# Design review: a minibinder for a DUF2384 domain-containing protein

The target was a DUF2384 domain-containing protein from Alphaproteobacteria.

Target sequence: MTGFAVVADVLGLPAREPASRSAFGLLSSIEAGLPVKALDRMALLLAPDDTQFKYRLVPKATYERRKSKHRLSSDEGIRLARLARVWGLALDLWQTEAEARDFLFRPHAMLEDRRPIDVVIQSEIGGELVLDILGSLKYGTAA

Starting binder sequence: SEEEKQEILEALQRQFRILRDFHQYLLDRLEEAEKALEAAGGEDEEIKARIERLKGHLEKARHGMKVTFELYERVKAAQ

Predicted complex (target, then binder):
């Protein structure tokens, strides 16, 4: 329902932590370290046929170190939450996971023929640009 | 203020261009889906459902462009 609740659901965060479903609750969870399982889950949603996709989000050597503590860094968590927001908005627009993936992995003229997924992963500014565009599509199509 | 009016006009122009690019994307996806349905002999329910969703999105994008254009004209004329 709320955008922050959607992020928590996408990442599979426990329902018994209702603070994680608000803006500051999610921020606190990120600062404490999101579970590595949230990264695994996000990668499976975005690219179920690519076992290496998670390493675009957290390099393999770093991922292996995170597994021993079961927690991501705060920076890794921020990027993961942004991806979850992007996924939630794309799924809302397209209504199916297959079509949401198709949108994210195809070049778009509004992104200078870049793929939304690459733009989000490659930079924080690019991630905010994609979120702004998805929001613009949501409001423009809802009128 | 005149600065605020200009910022609104620029935001509406940007919104219109995003919707226009999105509308073209949807047209391209619809063409692909219609070709896929023809190749499947016209009887694939999953492709048919995708076509109907794309048509719905096209209607909303077209409506959004119209509303955005009309609002731009009203703001510009409000002097």
């Amino acid at each position: 329902m709320t955008g922050f609740a959607v992020v928590a659901d996408v990442l599979g965060l426990p329902a018994r932590e209702p603070a994680s479903r608000s803006a500051f609750g999610l921020l606190s969870s990120i600062e404490a370290g999101l579970p590595v399982k949230a990264l695994d889950r996000m990668a499976l949603l975005l690219a179920p046929d690519d076992t290496q996709f998670k390493y675009r989000l957290v390099p393999k050597a770093t991922y292996e170190r995170r597994k021993s503590k079961h927690r991501l860094s705060s920076d890794e968590g921020i990027r993961l939450a942004r991806l979850a927001r992007v996924w939630g908005l794309a799924l809302d627009l397209w209504q199916t996971e297959a079509e949401a993936r198709d949108f994210l992995f195809r070049p778009h003229a509004m992104l200078e023929d870049r793929r939304p997924i690459d733009v989000v992963i490659q930079s924080e500014i690019g991630g905010e640009l994609v979120l702004d565009i998805l929001g613009s599509l949501k409001y423009g199509t809802a009128a | 203020s005149e600065e605020e009016k200009q910022e609104i006009l620029e935001a509406l122009q940007r919104q219109f261009r995003i919707l226009r690019d999105f509308h073209q994307y949807l047209l391209d996806r619809l063409e692909e889906a219609e070709k896929a349905l023809e190749a499947a002999g016209g009887e694939d329910e999953e492709i048919k459902a995708r076509i109907e969703r794309l048509k719905g999105h096209l209607e909303k994008a077209r409506h959004g462009m119209k509303v955005t254009f009309e609002l731009y004209e009203r703001v510009k004329a409000a002097q």

The structures and all the effects on binding reported here came from computation, not experiment.

## 1. Valine at position 57

With valine in place of the binder's His57, the predicted change in binding was a decrease from the starting design, which served as the first template. His57, on the second helix, had hydrogen-bonded to the backbone of the target's Leu93 and packed against Trp94. Valine is short and has no side-chain donor, so it probably could not fill that role. No reliable pose emerged, and the change was dropped.

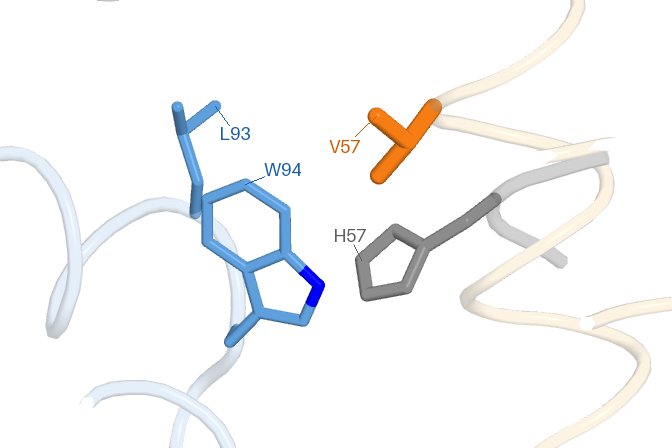
Valine in place of binder His57 near target Leu93 and Trp94, with the old side chain gray, the new one orange and target residues blue. Dashes in these pictures mark polar contacts in a single prediction; the text counts only contacts that most of the models share.

## 2. Methionine at position 22, histidine at 53

The modelled effect of methionine in place of the binder's Phe22, together with histidine in place of Arg53, was to reduce binding. Phe22, on the first helix, had rested against the target's Trp94 and Leu137, while Arg53, on the second, had formed a salt bridge with Glu99. The variant, which could not be placed with confidence, gave up both a rigid aromatic ring and a dependable positive charge. Either loss could have been responsible.

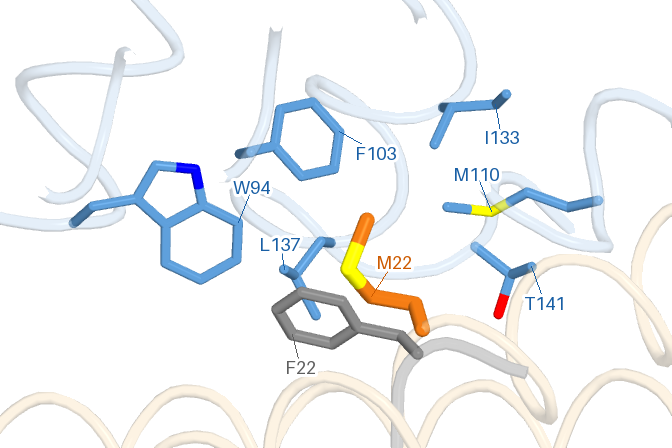
Methionine in place of binder Phe22, with target Trp94, Phe103, Met110, Ile133, Leu137 and Thr141.

## 3. Glycine at position 14

As for glycine in place of Arg14, the binder ended up with weaker predicted binding. Arg14 had no consistent contact with the target in the template, and the variant's pose was uncertain, so no lost interaction explained the result. Glycine favors helices poorly and may have loosened the first helix. The starting design remained the template.

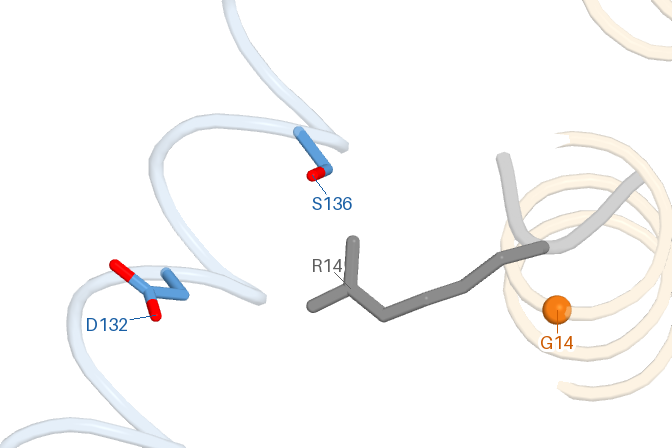
Glycine in place of binder Arg14, with target Asp132 and Ser136.

## 4. Lysine at position 57

The variant with lysine in place of the binder's His57 looked, by prediction, like a far better binder than the template. Lysine kept both the hydrogen bond to the backbone of the target's Leu93 and the packing on Trp94. Its long aliphatic stem can lie along a ring while its amine reaches a carbonyl, a combination valine could not offer.

The differences appeared elsewhere. The binder's Arg14 gained a salt bridge with the target's Asp132, and Phe22 added packing on Leu93 and Phe103, although His63 lost its hydrogen bond to the backbone of Ala143. The more flexible lysine may have let the helices settle more snugly. This variant became the template.

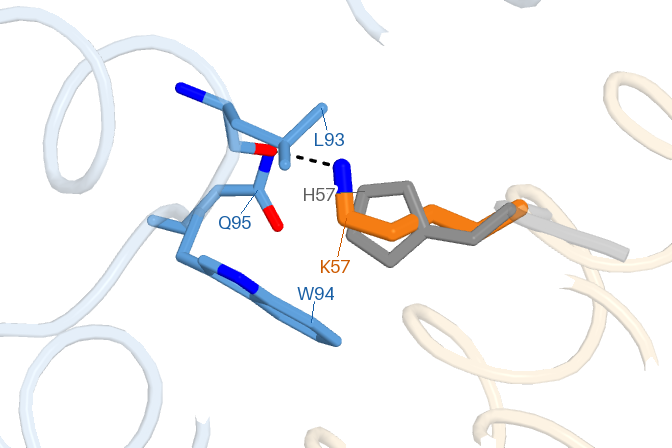
Lysine in place of binder His57, with target Leu93, Trp94 and Gln95.

## 5. Leucine at position 18

With leucine in place of Ile18, the binder was expected to bind the target far worse. Ile18, on the first helix, had packed against the target's Ile133, Ser136 and Leu137. Leucine still met Ile133 and Leu137, but touched Met110 instead of Ser136. The binder also lost Arg14's salt bridge with Asp132, Asp21's packing on Ala109 and Tyr25's hydrogen bond to the backbone of Phe103.

Leucine is about as large and hydrophobic as isoleucine but branches farther from the backbone. That difference in shape may have shifted the helix enough to disturb contacts on both sides.

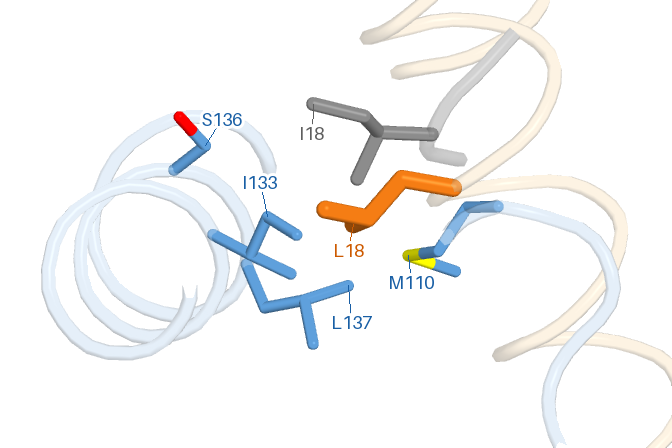
Leucine in place of binder Ile18, with target Met110, Ile133, Ser136 and Leu137.

## 6. Tryptophan at position 22

With tryptophan in place of the binder's Phe22, the modelled association with the target deteriorated sharply. Phe22 had sat among the target's Leu93, Trp94, Phe103, Leu137 and Thr141. The larger ring kept Trp94, Phe103 and Leu137 but lost the others. Also gone were the binder's Arg14 salt bridge, Leu19's packing on Gly140 and Tyr25's bond to the Phe103 backbone. The pocket appeared to be matched to a phenyl ring, and the indole may have propped the helix away.

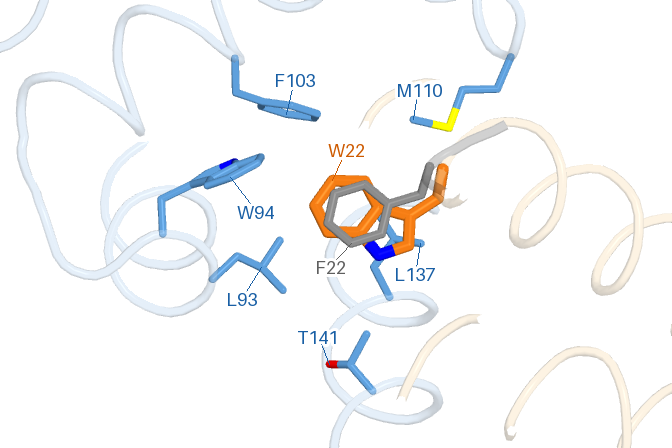
Tryptophan in place of binder Phe22, with target Leu93, Trp94, Phe103, Met110, Leu137 and Thr141.

## 7. Lysine at position 29

For lysine in place of the binder's Arg29, the computed change in binding was a large decrease. Arg29, on the first helix, had packed against the target's Arg106 despite their like charges. The flat guanidinium groups of arginines can stack, whereas lysine would keep the repulsion without offering a flat face. That explanation remained tentative because the variant had no dependable pose.

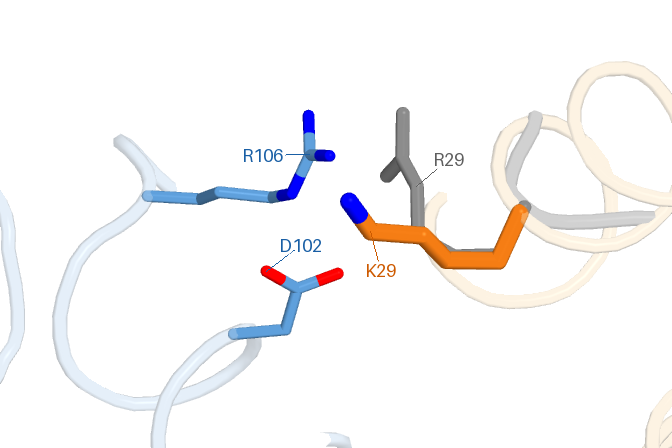
Lysine in place of binder Arg29, overlaid on the template's pose, with target Asp102 and Arg106.

## 8. Glutamine at position 22, tyrosine at 54

What glutamine in place of the binder's Phe22 and tyrosine in place of Leu54 did to predicted binding was to reduce it greatly. Both original residues had packed on the target's Trp94, from different helices. Glutamine would put a polar amide in a largely hydrophobic pocket, and tyrosine might crowd the space that leucine had filled. No convincing complex was modelled, and the two effects could not be separated.

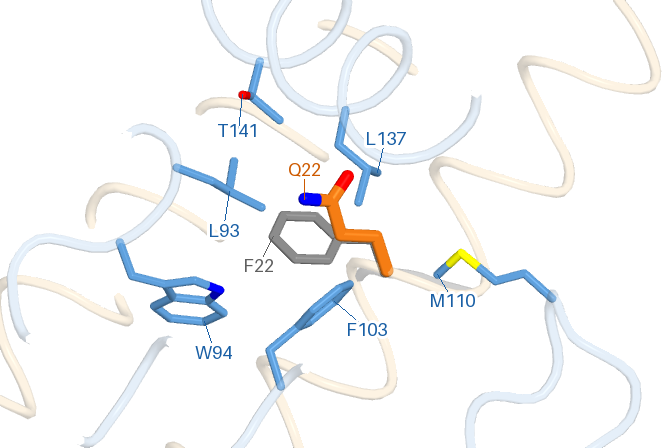
Glutamine in place of binder Phe22, overlaid on the template's pose, with target Leu93, Trp94, Phe103, Met110, Leu137 and Thr141.

## 9. Histidine at position 14

As for histidine in place of Arg14, the binder came out much weaker in the prediction. In this template, Arg14 formed a salt bridge with the target's Asp132. Histidine is shorter and mostly uncharged at neutral pH, so it was unlikely to sustain that pairing, though the pose was too uncertain to confirm this.

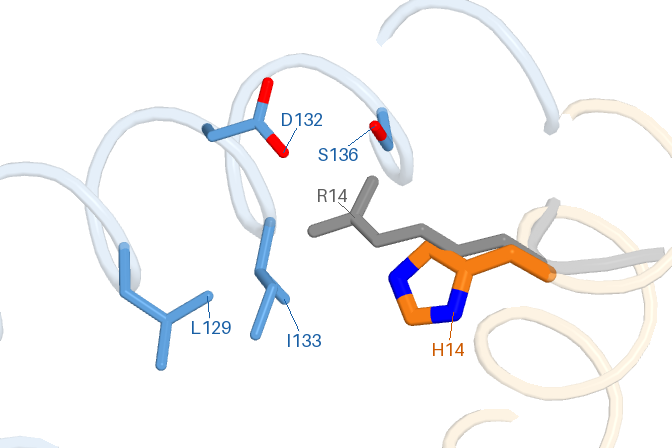
Histidine in place of binder Arg14, overlaid on the template's pose, with target Leu129, Asp132, Ile133 and Ser136.

## 10. Tyrosine at position 14, glutamine at 64

The variant with tyrosine in place of the binder's Arg14 and glutamine in place of Gly64 looked like a far worse binder in the model. Tyrosine exchanged the salt bridge with the target's Asp132 for glancing contact with Leu129 and Ile133. Gly64, on the second helix, had only grazed Gly140, and glutamine brushed Ser136, Leu137, Tyr139 and Gly140 without engaging them firmly.

The binder's Lys60 gained a hydrogen bond to the backbone of the target's Lys138. However, Gln15 lost its bond to the Ser136 backbone, Leu19 left Gly140 and Phe22 left Thr141. The missing charge, the added bulk at position 64 or both may have been responsible.

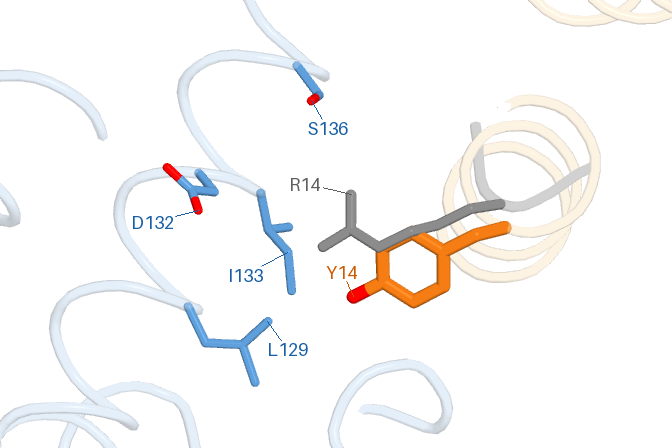
Tyrosine in place of binder Arg14, with target Leu129, Asp132, Ile133 and Ser136.

## 11. Lysine at position 14, leucine at 18

With lysine in place of Arg14 and leucine in place of Ile18, the binder was predicted to bind much less well. The original residues had paired with the target's Asp132 and packed on Ile133, Ser136 and Leu137, respectively, and the variant found no trustworthy pose. Leucine alone had already been costly, so this round could not show whether lysine was an adequate substitute for arginine.

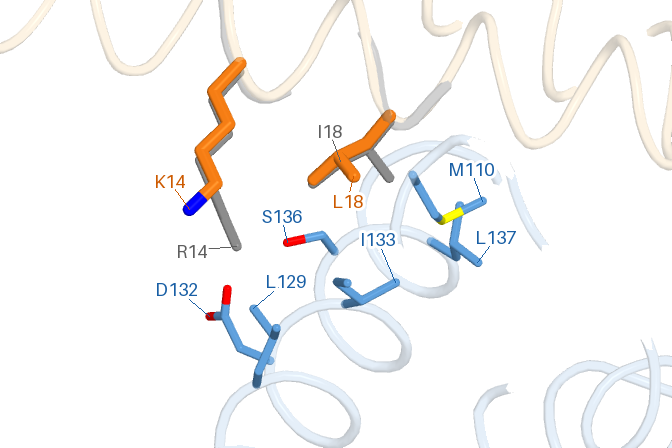
Lysine and leucine in place of binder Arg14 and Ile18, overlaid on the template's pose, with target Met110, Leu129, Asp132, Ile133, Ser136 and Leu137.

## 12. Arginine at positions 22 and 25

With arginine in place of both Phe22 and Tyr25 of the binder, the computed association weakened greatly. Phe22 had filled the hydrophobic pocket. Tyr25, a helical turn away, had packed on the target's Trp94, Phe103, Arg106 and His108 and hydrogen-bonded to the Phe103 backbone. The binder took a different pose, in which neither arginine held a lasting contact. Burying positive charges in place of these rings, close to the target's Arg106, was probably too costly.

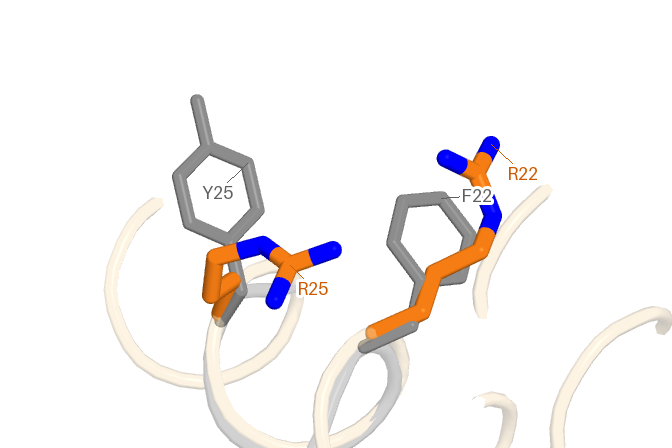
Arginine in place of binder Phe22 and Tyr25, with the template overlaid on the variant's pose and no target residue close enough to draw.

## 13. Methionine at position 18, alanine at 50

For methionine in place of the binder's Ile18 and alanine in place of Arg50, the predicted change in binding was a steep drop. Arg50, on the second helix, had formed salt bridges with the target's Glu99 and Asp102, which alanine cannot make. Methionine stayed hydrophobic but lacked the compact branching that Ile18 had set against Ile133, Ser136 and Leu137. The pose was unresolved, and either change could have contributed.

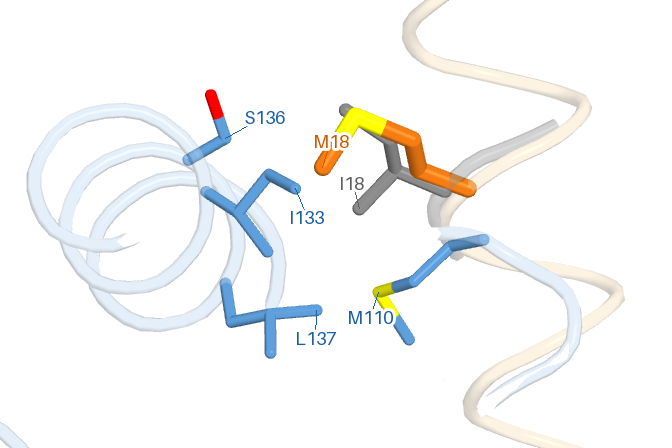
Methionine in place of binder Ile18, overlaid on the template's pose, with target Met110, Ile133, Ser136 and Leu137.

## 14. Threonine at position 8, serine at 11

The modelled effect of threonine in place of the binder's Ile8, together with serine in place of Ala11, was to improve binding. Neither position, both early in the first helix, had a persistent contact with the target before or after. The changes made this stretch more polar, but the contacts did not explain the gain. Both were carried forward with Lys57 in the new template.

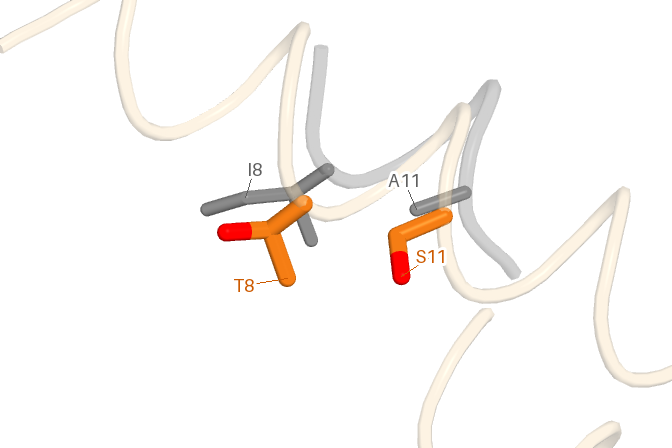
Threonine and serine in place of binder Ile8 and Ala11, with no target residue close enough to draw.

## 15. Phenylalanine at position 15, leucine at 18

As for phenylalanine in place of Gln15 and leucine in place of Ile18, the binder ended up with far poorer predicted binding. Gln15, on the first helix, had packed on the target's Ser136 and hydrogen-bonded to its backbone, a bond that a phenyl ring cannot supply. No credible pose was found. Because the variant also carried the previously unfavorable leucine, the cost of phenylalanine itself stayed unknown.

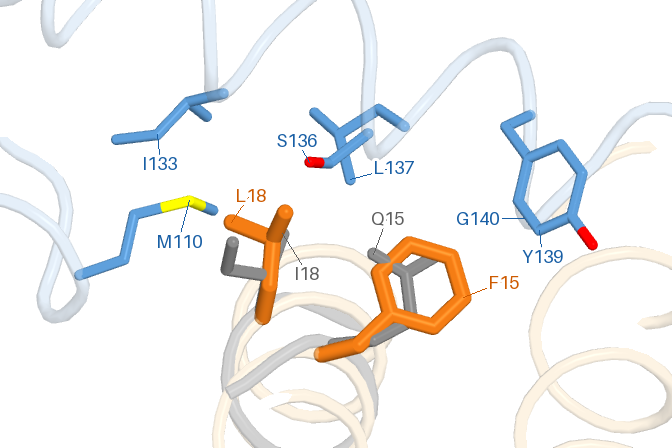
Phenylalanine and leucine in place of binder Gln15 and Ile18, overlaid on the template's pose, with target Met110, Ile133, Ser136, Leu137, Tyr139 and Gly140.

## 16. Valine at position 22

The variant with valine in place of the binder's Phe22 looked, in the calculation, like a much worse binder than the template. Valine is hydrophobic but was probably too short to span the pocket between the target's Trp94, Phe103 and Leu137, and its pose remained in doubt. Taken with the tryptophan result, this suggested that the site needed a particular size and shape as well as a nonpolar surface.

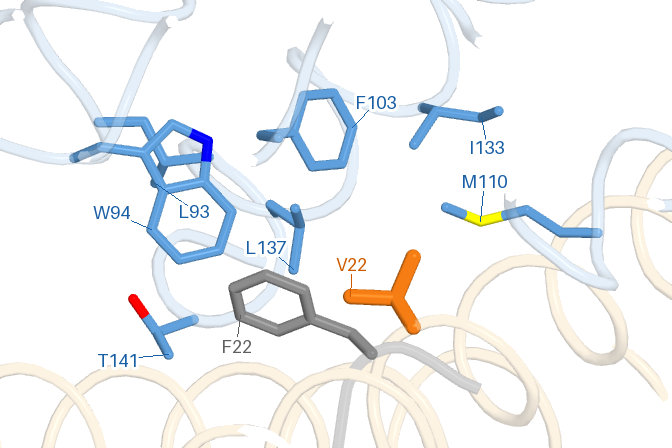
Valine in place of binder Phe22, with target Leu93, Trp94, Phe103, Met110, Ile133, Leu137 and Thr141.

## 17. Leucine at position 18 in the updated template

With leucine in place of Ile18, now alongside Thr8 and Ser11, the binder was expected to bind far worse. This time leucine kept isoleucine's contacts with the target's Ile133, Ser136 and Leu137 and added Met110. Even so, the binder lost the Arg14 salt bridge with Asp132, Asp21's hydrogen bond to the Met110 backbone and Tyr25's to the Phe103 backbone. As in round 5, leucine seemed to fit locally at the expense of polar contacts along the helix.

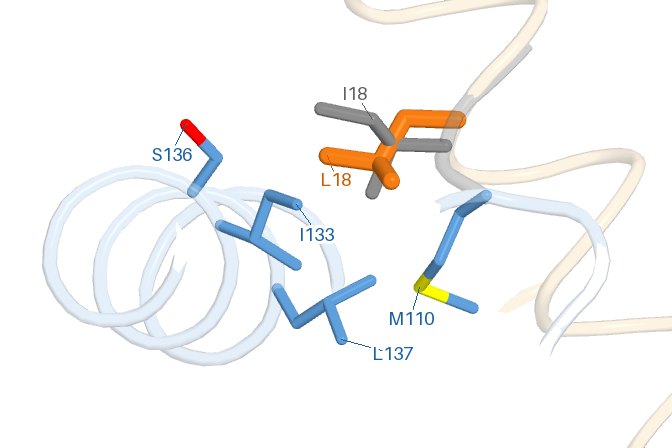
Leucine in place of binder Ile18, with target Met110, Ile133, Ser136 and Leu137.

## 18. Lysine at position 23, aspartate at 56

With lysine in place of the binder's His23 and aspartate in place of Gly56, the predicted association with the target improved. Neither position held a stable contact with the target before or after. Elsewhere, the binder's Gln15 gained a hydrogen bond to the side chain of the target's Ser136, and Tyr25 gained one to Asp102. Replacing a glycine in the second helix may have steadied the fold, but neither change was tested alone. Both were kept.

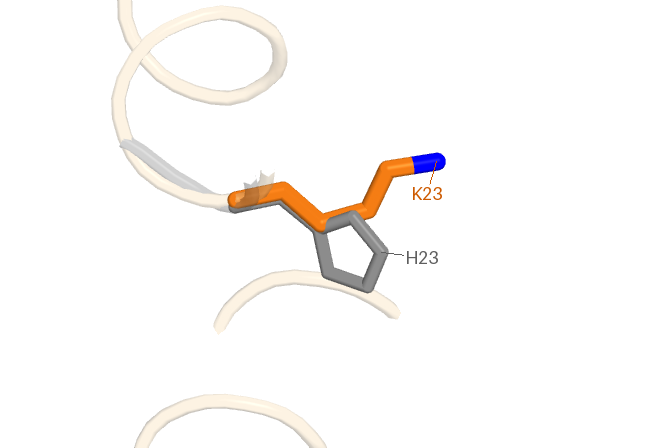
Lysine in place of binder His23, with no target residue close enough to draw.

## The resulting design

The best design was the round 18 variant, which differed from the start by Thr8, Ser11, Lys23, Asp56 and Lys57. It was predicted to bind far better than the starting design, and its interface was modelled with confidence.

Final binder sequence: SEEEKQETLESLQRQFRILRDFKQYLLDRLEEAEKALEAAGGEDEEIKARIERLKDKLEKARHGMKVTFELYERVKAAQ

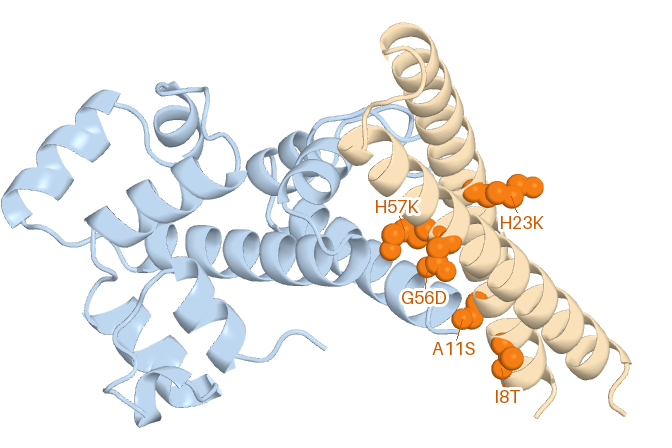
The whole final complex, with the target pale blue, the binder pale orange and the side chains that differ from the start shown as orange spheres.

## What the target wants from a binder

The predictions favored a closely fitted hydrophobic center on the binder's first helix: phenylalanine at 22 against the target's Trp94, Phe103 and Leu137, and isoleucine at 18 against Ile133, Ser136 and Leu137. Tyrosine at 25 added both ring packing and hydrogen bonds to Asp102 and the Phe103 backbone, though it was never varied alone. On the second helix, position 57 did best with lysine, a long hydrogen-bond donor that could lie on Trp94 and reach the Leu93 backbone.

Around that center, the models favored arginine at 14 for the target's Asp132 and at 29 for packing on Arg106. The final binder also paired Gln15 with Ser136, Glu32 with Arg106 and Arg53 with Glu99, although their individual contributions were not isolated.

The predictions argued against tryptophan or valine at 22, leucine at 18, valine at 57, lysine at 29, and glycine or histidine at 14. Variants with polar or charged residues at 22 also fared poorly, always in combination with another change. Even conservative substitutions at the interface could be costly, and apart from Lys57, the predicted gains came from paired polar changes outside the contact surface.